Designing a nanobody against chorismate mutase

The target is chorismate mutase from Rhodomicrobium: MTTPRKAADCENMDQVRVEIDRVDDAILDLVAERFSYVDRAWQLKKNTHEATVPWRIRQVIDRVEARAKERDLPPELAVALWRQMIGWFIQYEEEKLAKRGEPKD

The starting nanobody, numbered sequentially along its chain, is: QVQLQESGGGLVQAGGSLRLSCAASGSGYRFQIMGWYRQAPGKEREFVATISRRLITYYADSVKGRFTISRDNAKNTVYLQMNSLKPEDTAVYYCAVIALDLRRGGYLEFYWGQGTQVTVSS

Folding the sequences together gives this model.
Amino acid sequence: MTTPRKAADCENMDQVRVEIDRVDDAILDLVAERFSYVDRAWQLKKNTHEATVPWRIRQVIDRVEARAKERDLPPELAVALWRQMIGWFIQYEEEKLAKRGEPKD
Amino acid sequence: QVQLQESGGGLVQAGGSLRLSCAASGSGYRFQIMGWYRQAPGKEREFVATISRRLITYYADSVKGRFTISRDNAKNTVYLQMNSLKPEDTAVYYCAVIALDLRRGGYLEFYWGQGTQVTVSS
Repeated sequence: MTTPRKAADCENMDQVRVEIDRVDDAILDLVAERFSYVDRAWQLKKNTHEATVPWRIRQVIDRVEARAKERDLPPELAVALWRQMIGWFIQYEEEKLAKRGEPKD
Repeated sequence: QVQLQESGGGLVQAGGSLRLSCAASGSGYRFQIMGWYRQAPGKEREFVATISRRLITYYADSVKGRFTISRDNAKNTVYLQMNSLKPEDTAVYYCAVIALDLRRGGYLEFYWGQGTQVTVSS
């Protein structure tokens, strides 16, 4: 019997910490999965010579903001997390290119 | 911390040309995507053109073939060469920048310039 305890039903900090740890692992799994798709998108854009468009990045941020409101999650938190993930991955992909990079033509 | 300095607007007759510039500055920032949006009176702000650090460009259909975007990565400056201008191009043009705050591990931020007026008379 390992049914997760609802937040309102937690009676002490040990019970809270157990559920937070479980949720944190689930978040990491999903972030890792997201990373795999972002990395694949970078490879595909490289092969098709596609441009990154700023409206897609804004579109993603706007979607996350709206979806956070639907879930009673503070939208400012969700937006901050996605800004960090998106920017970090852009930096990561650019640095990968530089490491493998040839001199400019 | 990021500052955008726009220039190059003005009044021009239809068929004429203008060149807009936007210089970005800010210690600890990398200016990832730079570009231009415009807003005509009574209309929503609309996309015009963008250019990445790798010089990959994208244009709105309404300006393809007439406008050329370029950038100087050493100066963090983006340029918009606007040729064959039409009265429909009359708008306030805003520099738009997606920047990464490297001190925060690449935290992504959006910045707008103050806007520069372009007026195309018939």

All structures and binding outcomes here come from prediction, and none has been measured.

The first design makes the changes T57A in CDR2 and F110Y in CDR3, and the modelled interaction gets weaker. Binder position 57 has no lasting contact with either side chain. F110 lies against target I57, R58, I61 and R83, whereas tyrosine keeps only the arginines, and binder L100 also loses target G87. The added hydroxyl may be a poor match for this partly hydrophobic patch. The starting nanobody remains the running best.

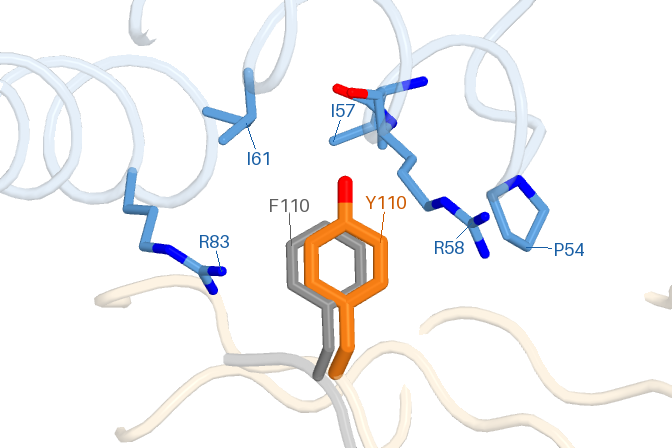
F110Y beside target I57, R58, I61 and R83, with the old side chain gray, the new one orange and target residues blue. These views use one predicted model apiece and draw its polar contacts as dashes; the discussion ignores those that don't recur across predictions.

Combining R30S in CDR1 with Y107V in CDR3 is predicted to be damaging. Binder R30 only grazes target Q91 and E94, and serine makes no steady contact. Y107 covers target A80, R83 and Q84, but valine falls short of A80. The hydrogen bond from binder Q32 to target E94 also disappears. Both shorter side chains seem to cost reach, and neither is kept.

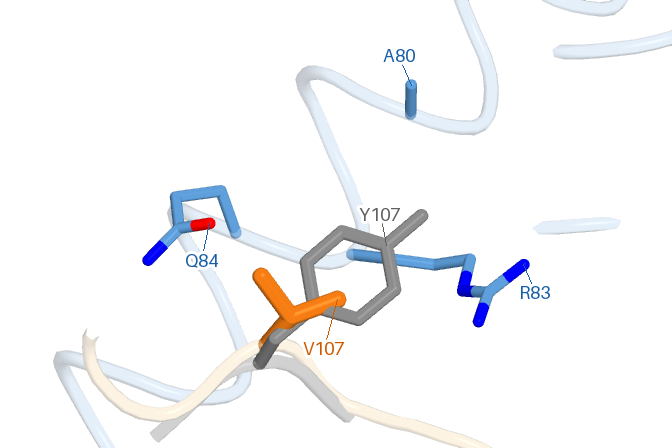
Y107V with target A80, R83 and Q84.

The next design pairs G106Y with F110Y, both in CDR3, and is predicted to be tolerated, with no clear gain. Where G106 merely brushes the target, tyrosine rests against target W88 and Q91. Y110 touches target I57 and R58 but gives up I61 and R83. A gain at one position may be cancelling a loss at the other. The running best is unchanged.

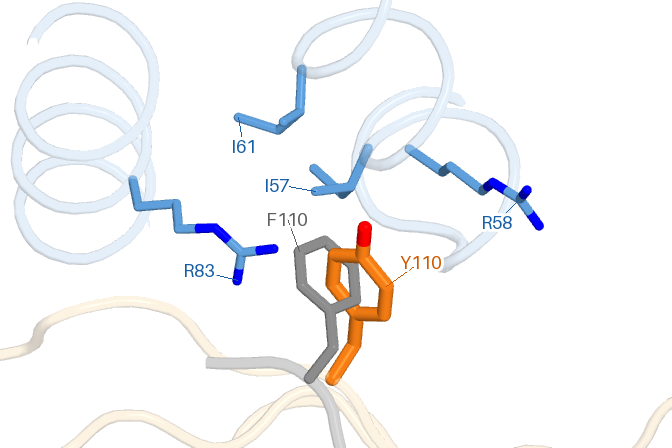
F110Y among target I57, R58, I61 and R83.

With Q32F in CDR1 and G106Y, the modelled interaction gets stronger. Q32 touches target I90 and hydrogen-bonds to E94; phenylalanine trades that bond for broader packing across target W42, T52, I90 and E94. Y106 again meets target W88 and Q91, and binder R30 gains a hydrogen bond to that glutamine. Both rings plausibly bury surface that was left open, although their shares cannot be separated. This design becomes the running best.

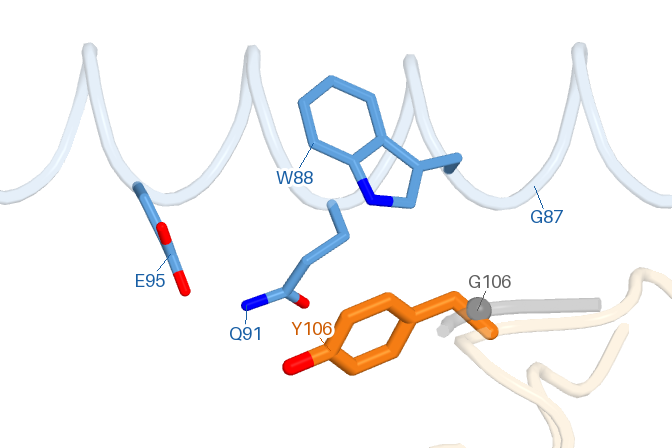
G106Y next to target G87, W88, Q91 and E95.

Making F32L and Y106W on this background is predicted to be damaging. Of the contacts made by F32, leucine retains only target I90, and neighbouring binder I33 loses target T52. W106 meets the same target residues as tyrosine, W88 and Q91. The shrunken footprint at position 32 is therefore the likelier cause. Both changes are dropped.

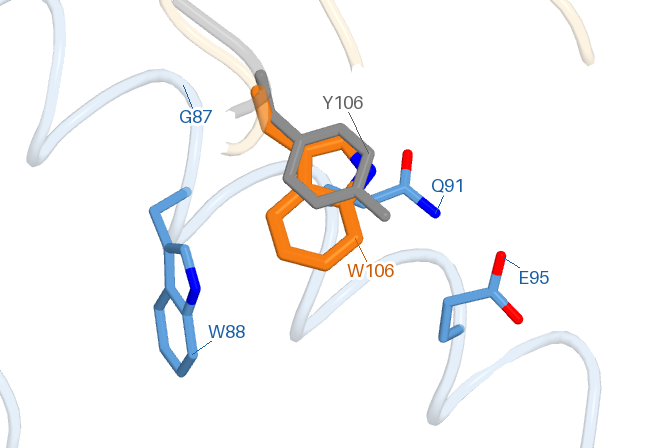
Y106W alongside target G87, W88, Q91 and E95.

R53L in CDR2 and G105L in CDR3 leave the modelled interaction about as strong as before. L53 gives up the salt bridge from R53 to target E94, which suggests that this charge pair contributes little, as is common for exposed ones. Binder position 105 hydrogen-bonds to target Q84 through its backbone, and leucine preserves that bond. Neither change is carried forward.

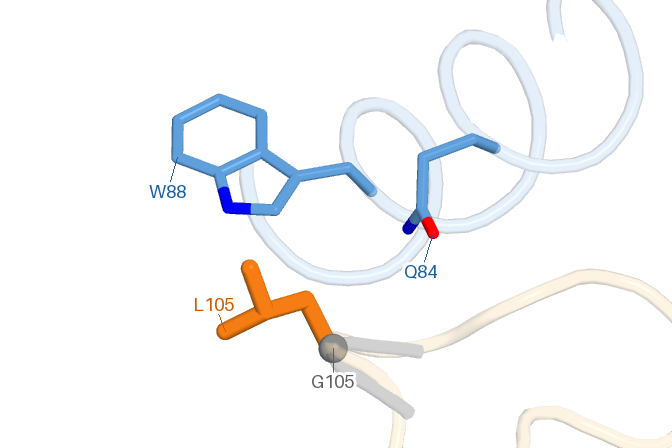
G105L near target Q84 and W88.

When R54V in CDR2 is combined with Y106G, the modelled interaction weakens. Valine loses the contact that R54 makes with target L97, and glycine only skims the surface around target W88 and Q91 where the tyrosine lay. Binder R30 exchanges its hydrogen bond to target Q91 for a salt bridge with E94. The result fits a useful role for the ring at 106, though either change could contribute. The running best stands.

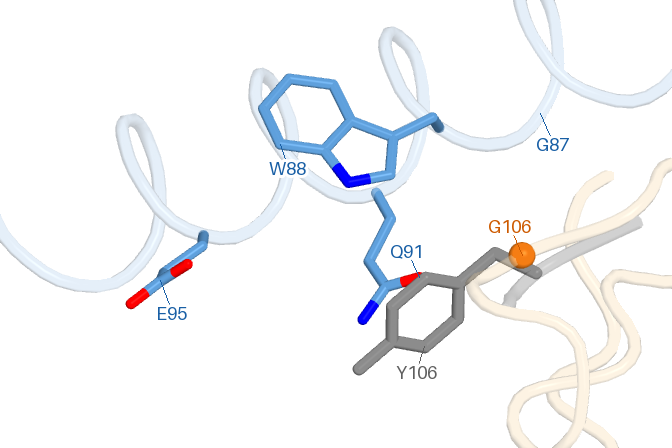
Y106G with target G87, W88, Q91 and E95.

A design carrying T57S and the CDR3 change L108V is predicted to be damaging. Binder T57 has only a glancing contact with target A51 to lose. L108 sits among target I57, R83, I86 and G87 while its backbone hydrogen-bonds to R83. Valine keeps those bonds but no longer reaches I57 or G87, so it probably underfills the site. The design is set aside.

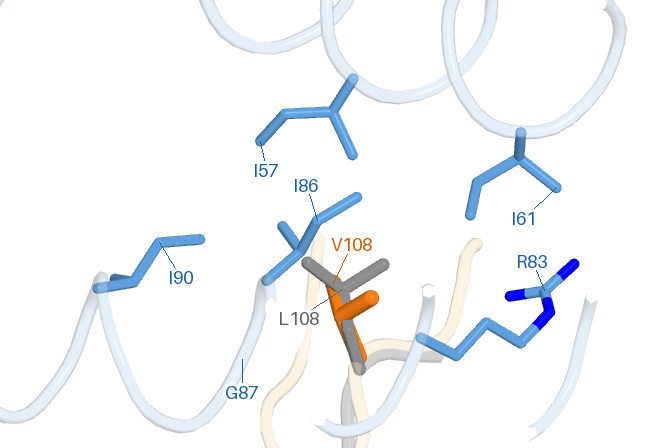
L108V amid target I57, R83, I86 and G87.

The modelled interaction also gets weaker with R104Y and G105L, adjacent changes in CDR3. Both positions hydrogen-bond to target Q84 through their backbones before and after, and binder I33 even gains target P54. The contacts do not explain the loss. Since G105L was tolerated in another pairing, suspicion falls on R104Y, but neither is retained.

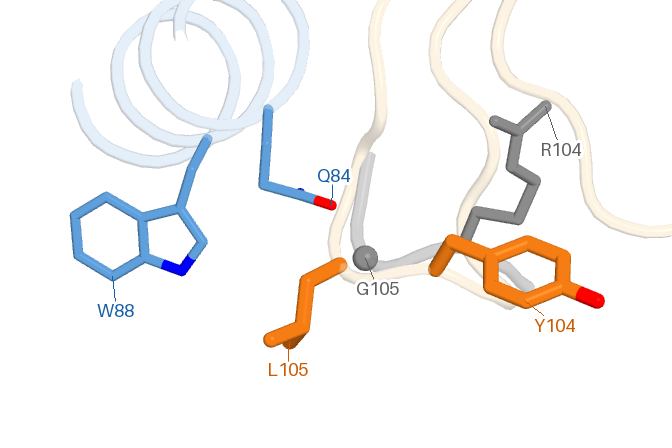
R104Y and G105L beside target Q84 and W88.

Next come R53K and L108Y, which together are predicted to be damaging. Lysine does not maintain the salt bridge to target E94. Y108 keeps the backbone bonds to target R83 and most of leucine's packing, apart from G87, but binder F47 and Y58 both lose target W55. Because the salt bridge seemed dispensable earlier, a reasonable inference is that the bulkier ring disturbs how the nanobody sits. The running best still carries only Q32F and G106Y.

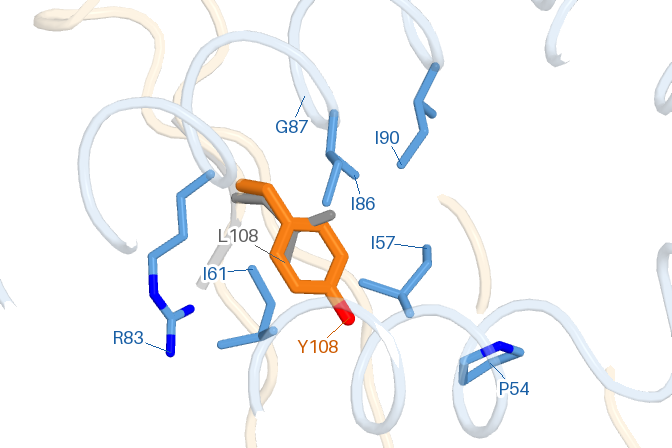
L108Y among target I57, R83, I86 and G87.

Introducing I33W in CDR1 together with F110W is predicted to be advantageous. I33 touches only target T52, whereas tryptophan lies along target A51, T52, V53 and P54 and hydrogen-bonds to the T52 backbone. An indole suits such a loop, offering a broad face and an NH donor. W110 has the same partners as F110, so the visible gain is mainly at 33. Binder R54 also gains a hydrogen bond to the backbone of target E50 and contact with E94, while binder R53 loses its salt bridge. Both changes enter the running best.

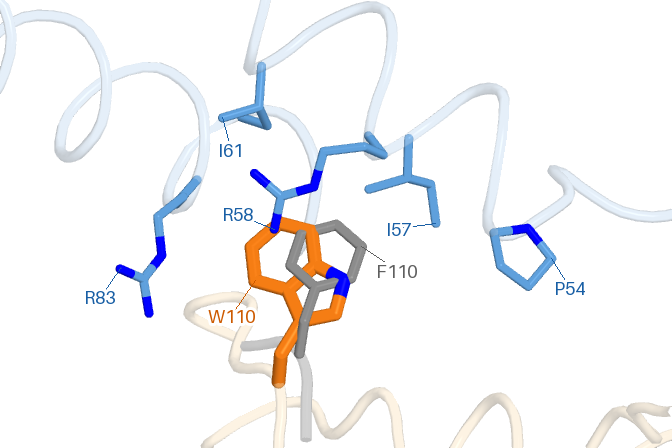
F110W with target P54, I57, R58, I61 and R83.

With F32N and W110F, the modelled interaction becomes weaker. Asparagine hydrogen-bonds to target E94 but gives up the ring's packing on A51, I90 and E94. Binder R54 loses both its bond to the target E50 backbone and a salt bridge with E94. Position 110 keeps its partners, which suggests that the main cost is exchanging a broad nonpolar surface at 32 for a small polar group. Neither change is adopted.

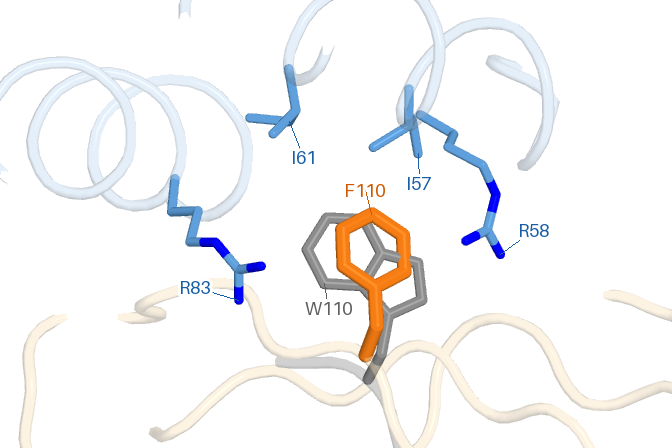
W110F beside target I57, R58, I61 and R83.

F32Q and W33I restore the starting CDR1, and the pair is predicted to be severely damaging. Q32 touches only target E94, and I33 only target T52, without the backbone hydrogen bond. The nanobody shifts on the target, binder T50 loses target P54, and binder R54 loses its bonds to target E50 and E94. New contacts elsewhere do not compensate. The neighbouring rings appear to hold the binding orientation together, and both stay in the running best.

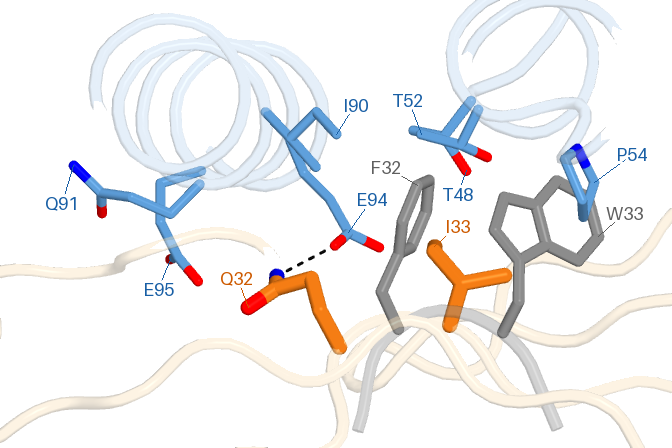
F32Q and W33I with target T52, P54, I90 and E94.

Pairing I56R in CDR2 with G105T weakens the modelled interaction. I56 rests on target E50 and A51, while arginine instead reaches target N47 and bonds to its backbone. Binder F32 and W33 both lose target A51, and binder R54 loses its bond to target E50. T105 preserves the backbone bond to target Q84. The new hydrogen bond seems to come at the expense of a close fit along the loop, and the design is discarded.

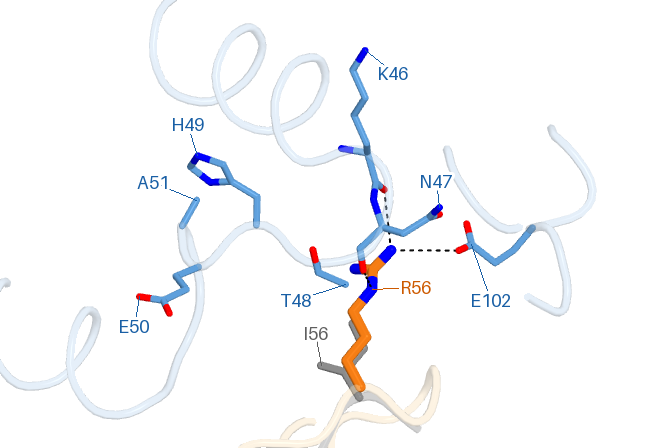
I56R near target N47, E50 and A51.

R30N in CDR1 and L102K in CDR3 are predicted to be advantageous. Asparagine keeps arginine's hydrogen bond to target Q91 without its packing, and binder position 102 has no persistent contact as either leucine or lysine. Elsewhere, binder I98 gains target I57 and binder L100 gains target I90. CDR3 may settle more closely, but contacts at the changed positions do not account for the gain. This design becomes the running best.

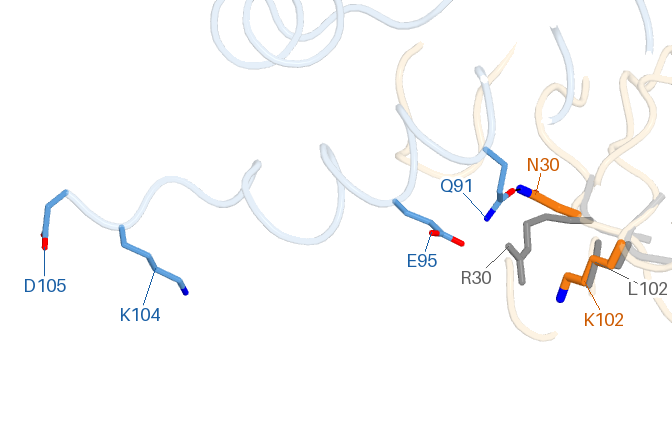
R30N and L102K with target Q91, E95, K104 and D105.

When W33F is combined with Y58R in CDR2, the modelled interaction gets much weaker. Phenylalanine still covers target T52, V53 and P54, but loses A51 and has no donor for the T52 backbone. Arginine at binder position 58 keeps target V53 but loses W55. Binder F32, R54 and I98 shed contacts too. Loosening two holds on the same stretch of target may explain the size of the loss, and both changes are rejected.

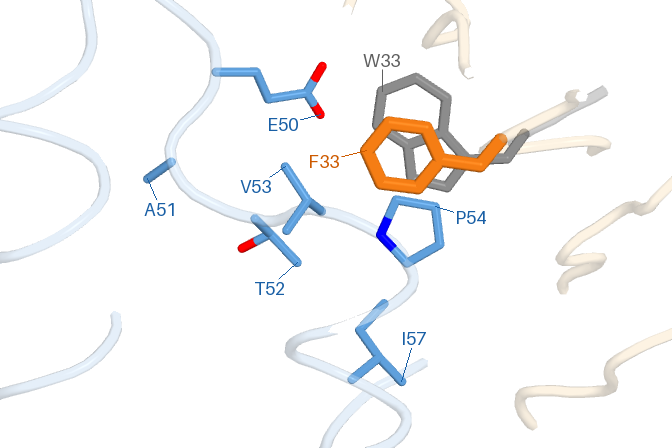
W33F along target A51, T52, V53 and P54.

The best design overall carries R30N, Q32F, I33W, L102K, G106Y and F110W. Its modelled interaction is far stronger than that of the starting nanobody, and its interface is predicted with confidence.

Its sequence is: QVQLQESGGGLVQAGGSLRLSCAASGSGYNFFWMGWYRQAPGKEREFVATISRRLITYYADSVKGRFTISRDNAKNTVYLQMNSLKPEDTAVYYCAVIALDKRRGYYLEWYWGQGTQVTVSS

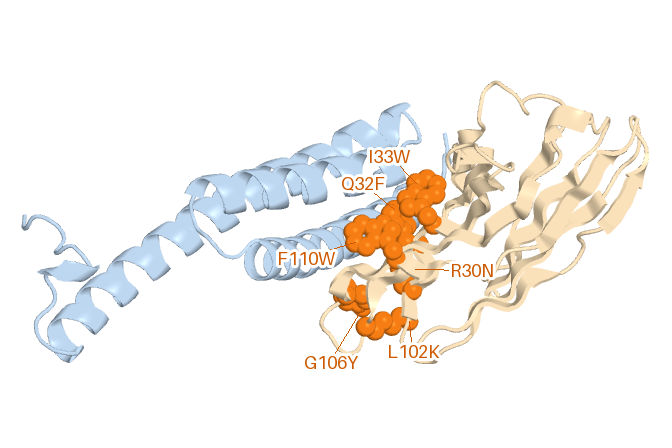
The whole final complex, with the target pale blue, the binder pale orange and side chains that differ from the start as orange spheres.

Against this target, the predictions favor broad aromatic side chains at a few binder positions. In CDR1, phenylalanine at 32 spans target A51, I90 and E94, and tryptophan at 33 covers target A51 to P54 while bonding to the backbone. In CDR3, they favor tyrosine at 106 against target W88 and Q91, tyrosine at 107 against A80, R83 and Q84, leucine at 108 between I57 and the helix bearing R83, and tryptophan or perhaps phenylalanine at 110 against I57 and I61. Binder F47 and Y58 cover target W55, and binder I56 supports the fit along the loop. Polar links run from binder N30 to target Q91, from binder R54 to target E50 and E94, and from the CDR3 backbone to target R83 and Q84.

The predictions disfavor smaller or polar residues at binder position 32, loss of the indole at 33, arginine at 56 or 58, valine at 54 or 107, valine or tyrosine at 108, and tyrosine at 104 or 110. Because the changes come in pairs, each preference is an inference. Taken together, they favor preserving close packing and backbone hydrogen bonds over trading them for an isolated polar contact.